The starting design is a 65-residue minibinder that rests its first and third helices against a bacterial twin-arginine translocation pathway signal protein. All structures and binding changes here are computed rather than measured, reflecting how a prediction rates each variant's interface.

Target sequence: MTRREAVLQLATMLGATVVGPRLAAASFDLDLAQTGPFAADIALLDEIGDTILPSSDVPGAKAVGIGPFLAMMMTDCYTADEQVPLRAGLRRLDAEFTERFGTGFVSGSPADRTTYLNELDREQREQRLTQGAGAMPHYFRILKELTILGYFSSEVGATQALRYADVPGGYDGNAPYTRGDRAWFS

Starting design: MTEQEAIEKIIKSFISSLVDYGTDATEADIERNIERYKKGISPRNLRLTRRFLKNMLAFFKELNS

Predicted starting complex, target first:
């Protein structure tokens, strides 16, 4: 097994672990992303995710397909009743951004997108401090948690997570294949 | 609870802590979440999970520093 294959296997295992049984159903979910209740929101979800985890010296969330992932997860892992506030939240986000900055969120500047999402992040934190147990979280908190999950379940994100390992001999991607099984995991 | 379900709880619980604390999150938050759910997880998979979460934390802090 190559280093790349081992990284993909770990990312799949962690993705399946975090999303549980719904990930197995989600293996067919390109159709759910593209035909489900959030299909029209994919461009918006891409930019939201990329504002949360932007490009740096490594690719950001949009480069790993975070928009389709968020659409799939919200469709597959939330009930129809729970999807109502998620959809309402996305509409509110774009409408409020447009009113404040004069363009839709997708067309906004990176600085304006960051400014607005920092405000939403404060709002979700305040709601979490005051809401009762069992209440549905703020829609932006859900998006932020799913974005972090999706990024670090991707090949790119899992590779970054494994590159900071402090295990001797677990170095970069050019390691010889036959150096004992799965050097990346030791 | 299966090993897979236990690992899932660790990761989800840590992501929730990361969203709560932002750049104030620390490796102690990782260890607290591991301690809560580690029962039934092999030593190898605990090492992989810990390493994964430490790198997630470091990356998140770099993006927000």

On binder helix 1, I11 lies against target L14 and V18, while I15, L18 and V19 cover the target helix running from R141 to L149. Binder S16 hydrogen bonds to target R141, and D20 forms salt bridges with target R128 and R141. From helix 3, F52, M56, F59, F60 and L63 meet a largely hydrophobic surface that includes target L14, L53, I148 and F152. Each trial alters the template, meaning the best design so far, and is compared with it.

Trial 1 makes the swap F52I, and predicted binding is reduced. The original ring on helix 3 touches target L14 and A161, whereas the isoleucine variant cannot be placed reliably. A shorter, branched side chain may be unable to span those two residues.

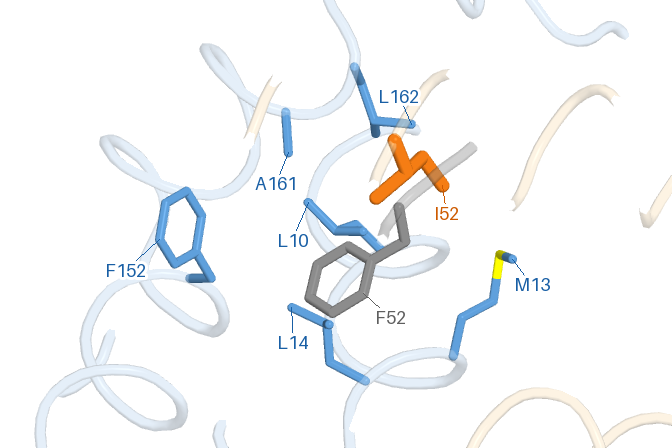
F52I with target L14, F152 and A161, showing the old side chain in gray, the new one in orange and target residues in blue. The close-ups each come from a single predicted structure, whose polar contacts are dashed; a bond that most other predictions lack is treated as absent in the text.

Trial 2, R51L/M56D, ranks lower. In the template, binder R51 only grazes target A161, A165 and V167, while M56 rests on target F152. The variant has no dependable pose. Burying a charged aspartate beside an aromatic ring is a plausible cost, though this trial cannot separate the two swaps.

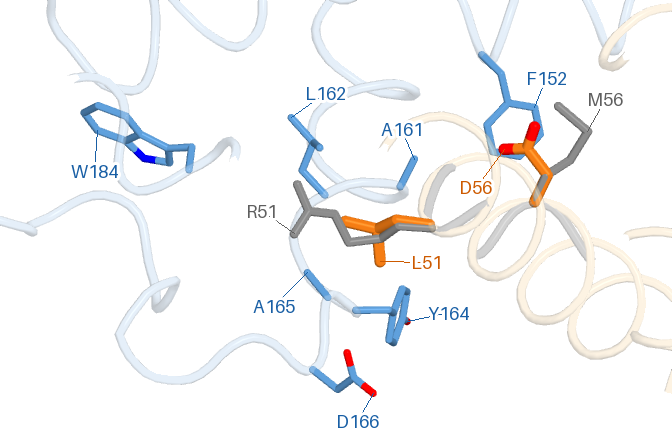
R51L/M56D laid onto the template's pose, with target F152, A161 and A165.

In trial 3, M56V is predicted to be harmful. The binder's placement again becomes uncertain. Valine keeps the position hydrophobic, so the contact with target F152 may depend on methionine's reach or flexibility.

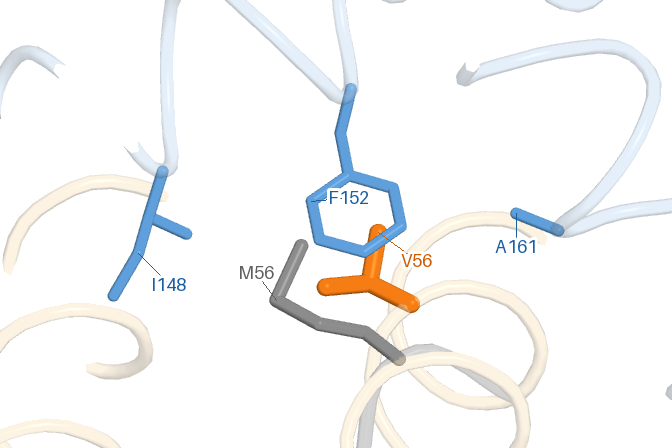
M56V with target I148, F152 and A161.

Trial 4 tries E8I, leaving predicted binding essentially unchanged. On helix 1, isoleucine leans on target T17 just as glutamate does. The pose shifts and binder F52 picks up target L10, but with no clear advantage, the starting design remains the template.

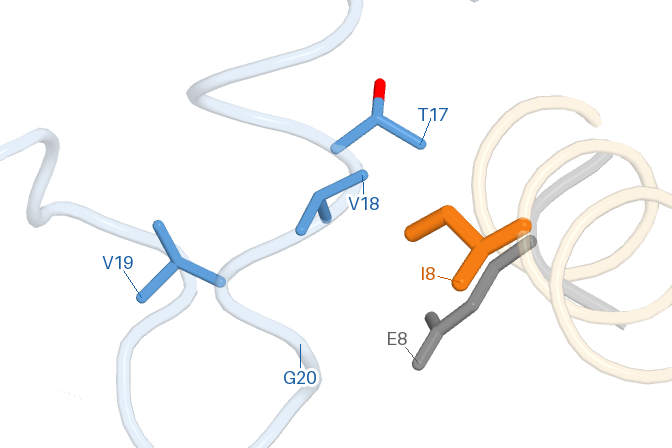
E8I with target T17 and V18.

V19Y, in trial 5, is a predicted loss. The binder's valine nestles among target R141, K144 and E145, whose side chains offer nonpolar stems beneath their charged tips. Tyrosine may be too bulky for that space, although there is no trustworthy pose to confirm it.

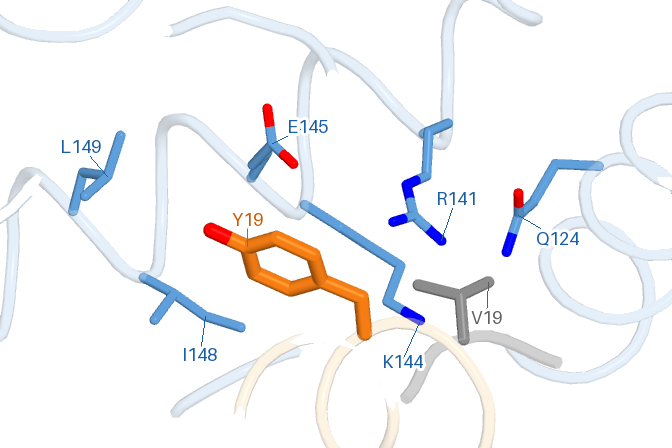
V19Y with target R141, K144 and E145.

Trial 6 introduces R44E, and predicted binding improves. The arginine on helix 3 only brushes target F185, and glutamate makes no lasting contact. As the pose shifts, binder F52 trades target A161 for L10, and binder E8 leaves target T17. The charge reversal may act indirectly, but the contacts do not explain the gain. R44E joins the template.

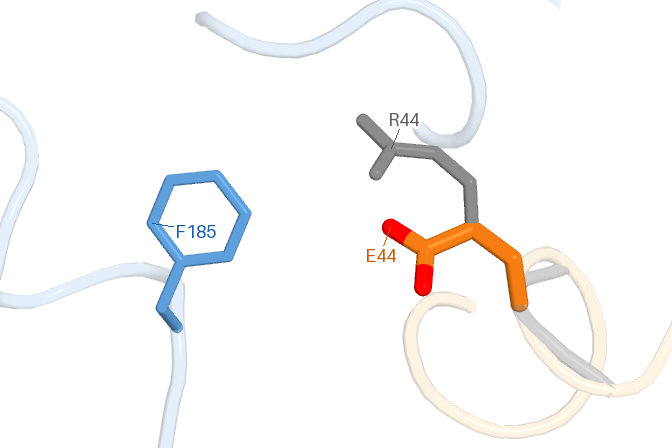
R44E with target F185, the old binder laid onto the new pose.

Trial 7 combines E8I/E62L and ranks lower. Neither binder glutamate has a steady partner in the template. In the shifted pose, I8 skims target T17 and V18, and L62 on helix 3 meets target Y164. Added hydrophobic contact is evidently no guarantee of a predicted gain, and the cause of the loss is unclear.

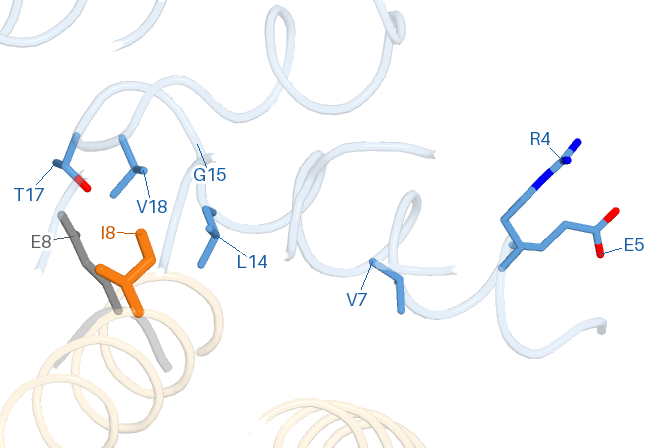
The E8I swap with target L14, T17 and V18.

With M56L in trial 8, predicted binding is sharply reduced. Leucine is close to methionine in size and hydrophobicity, yet the variant finds no convincing placement. Together with the earlier swaps here, this suggests that the fit against target F152 needs a flexible, unbranched chain.

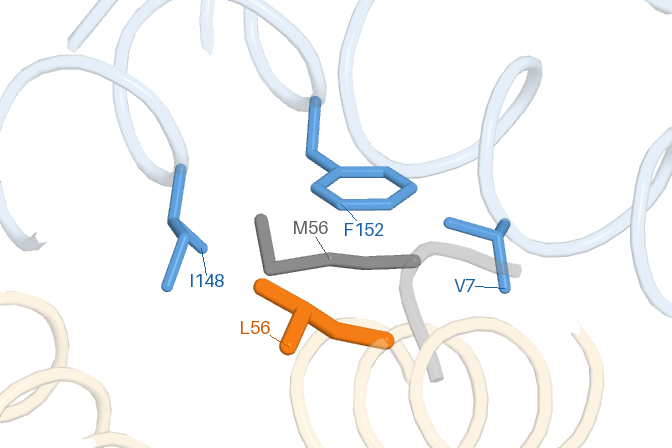
M56L with target V7, I148 and F152.

Trial 9, R51L/L63M, brings a predicted gain. Binder position 51 has no steady contact before or after. Near the end of helix 3, L63 only grazes target L53, P54 and S56, whereas M63 settles onto L53 and P54. The pose shifts, and binder F52 lets go of target L10. Methionine's longer reach is an appealing explanation, but neither swap is tested alone. Both are carried forward.

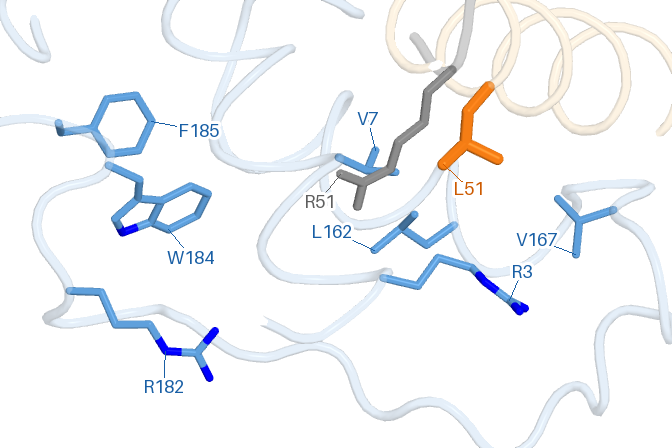
The R51L swap with target R3, L162 and V167.

In trial 10, E27N ranks lower. This position is on binder helix 2, and neither side chain holds on to the target. The pose moves and binder L51 reaches target R3, which does not account for the loss. An effect on charge or helix stability is possible.

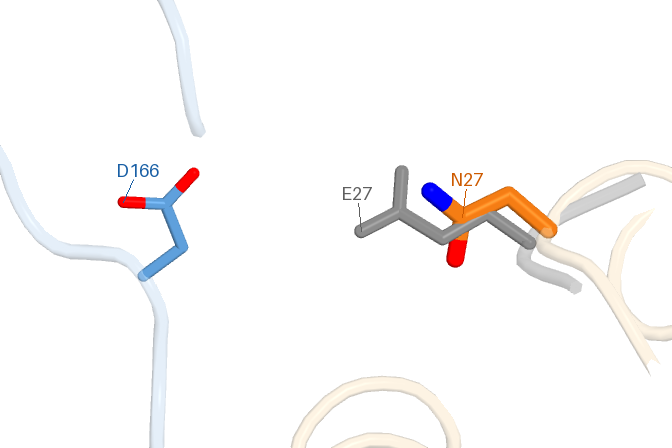
E27N with target D166.

Trial 11 makes the swap F59T, and predicted binding is greatly improved. The phenylalanine on helix 3 contacts target V58, Y151, F152 and Q160, while threonine keeps only F152. The binder resettles, however: its F60 gains target L53, its M63 gains target V58, and its D20 forms a backbone hydrogen bond with target R125. The large ring may have been preventing a better fit for both helices, despite its own contacts. F59T enters the template.

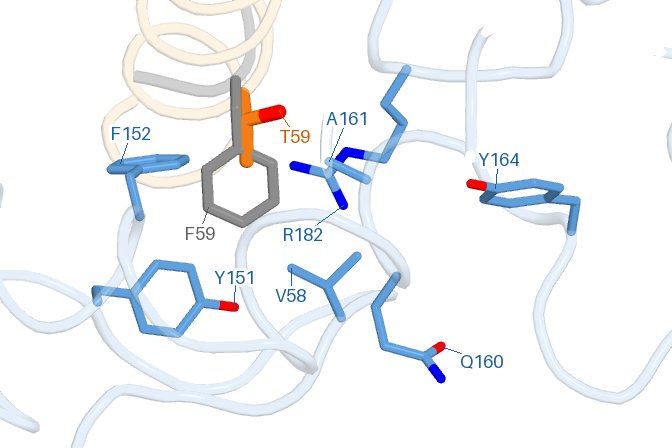
F59T with target V58, Y151, F152 and Q160.

Trial 12, I15S/A58M, ranks far lower. Binder I15 sits against target E145, I148 and L149, and serine retains only L149. On helix 3, M58 reaches target Y164, where alanine has no steady contact. The shifted pose also adds hydrogen bonds from binder E8 to target T17 and from binder E62 to target Y164. Lost hydrophobic packing at the center probably outweighs these additions, though the swaps are not separated.

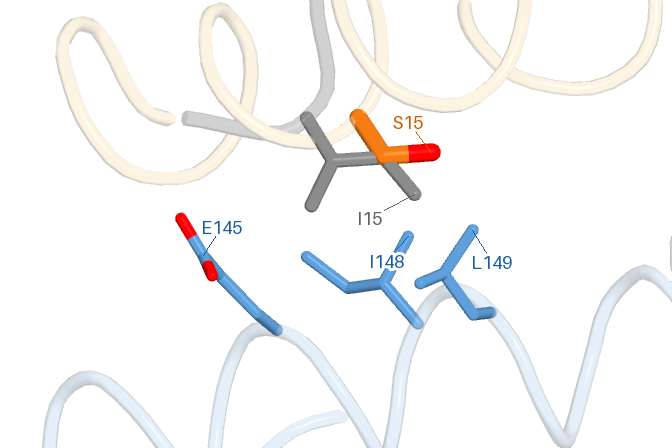
The I15S swap with target E145, I148 and L149.

M63I, in trial 13, is predicted to be harmful. In the template, methionine touches target L53, V58 and Y151. Isoleucine, in a shifted pose, keeps L53 and meets P54 but gives up the other two. Its shorter, branched chain seems less able to stretch from the target's loop to Y151 on a nearby helix.

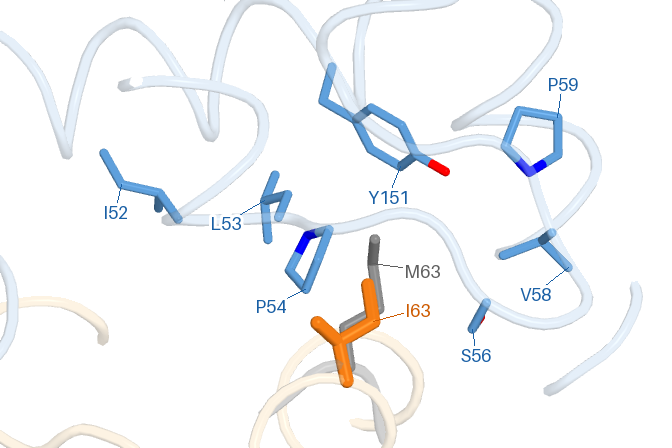
M63I with target L53, P54, V58 and Y151.

Trial 14 pairs A58E/F60Y and ranks about the same. Binder position 58 has no steady contact either way, and Y60 lies against target L53 and I148 just as phenylalanine does. The site appears to have room for a hydroxyl without rewarding it. The template stays as it is.

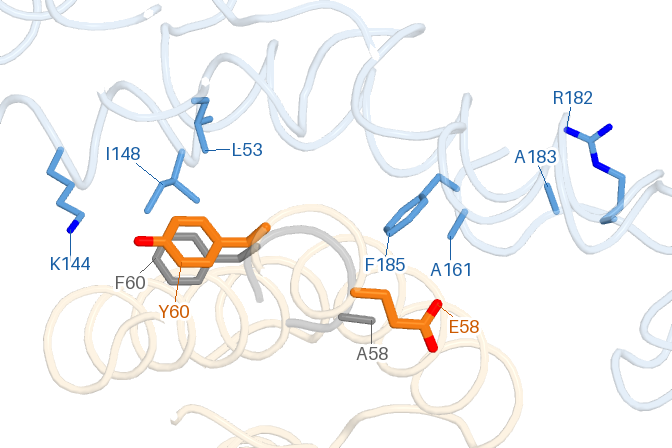
A58E/F60Y with target L53, I148 and A161.

Trial 15 tests F60L, a predicted loss. Leucine touches target F152 instead of bridging target L53 and I148. Binder L48 and A58 gain target L10 and Y164, respectively, but D20 loses its backbone hydrogen bond to target R125, and M63 loses target Y151. Since tyrosine is tolerated here, an aromatic ring's size and shape probably matter.

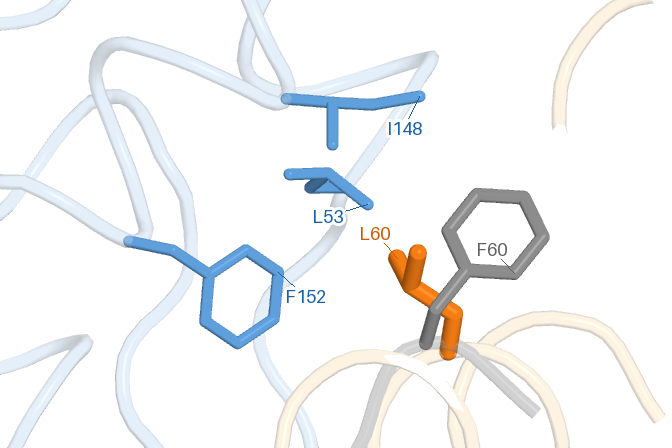
F60L with target L53, I148 and F152.

The best design overall is the template from trial 11. It carries R44E/R51L/F59T/L63M, ranks far higher than the start and has a confidently predicted interface.

Final design: MTEQEAIEKIIKSFISSLVDYGTDATEADIERNIERYKKGISPENLRLTRLFLKNMLATFKEMNS

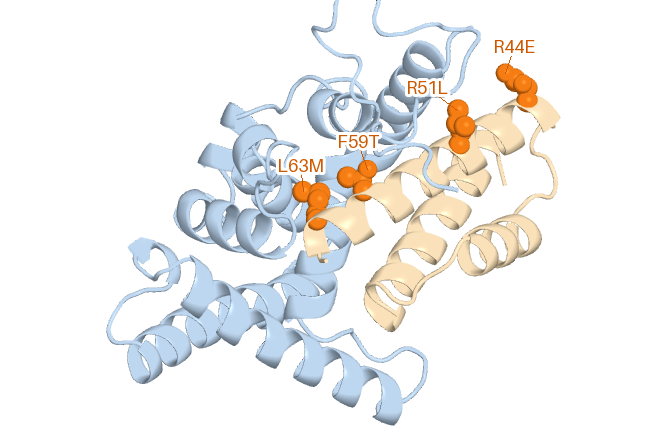
The final complex, with the target in pale blue, the binder in pale orange and side chains that differ from the start as orange spheres.

For this target, the predictions favor two helices presenting a closely fitted hydrophobic face with a polar edge. On binder helix 1, that means I11 against target L14, I15 and L18 around target I148, and a compact residue such as valine at 19. At the edge, binder S16 and D20 supply hydrogen bonds and salt bridges around target R128 and R141, although no trial varies them.

On binder helix 3, the predictions favor phenylalanine at 52 against target L14 and F152, methionine at 56 on target F152, and an aromatic ring at 60 between target L53 and I148. Threonine is strongly preferred to phenylalanine at 59, and methionine at 63 reaches target L53, V58 and Y151. Away from the contacts, glutamate is the preferred residue of those tried at 27 and 44. The swaps to avoid are branched aliphatic replacements at 52, 56, 60 and 63, a bulky ring at 19 and, probably, a small polar residue at 15.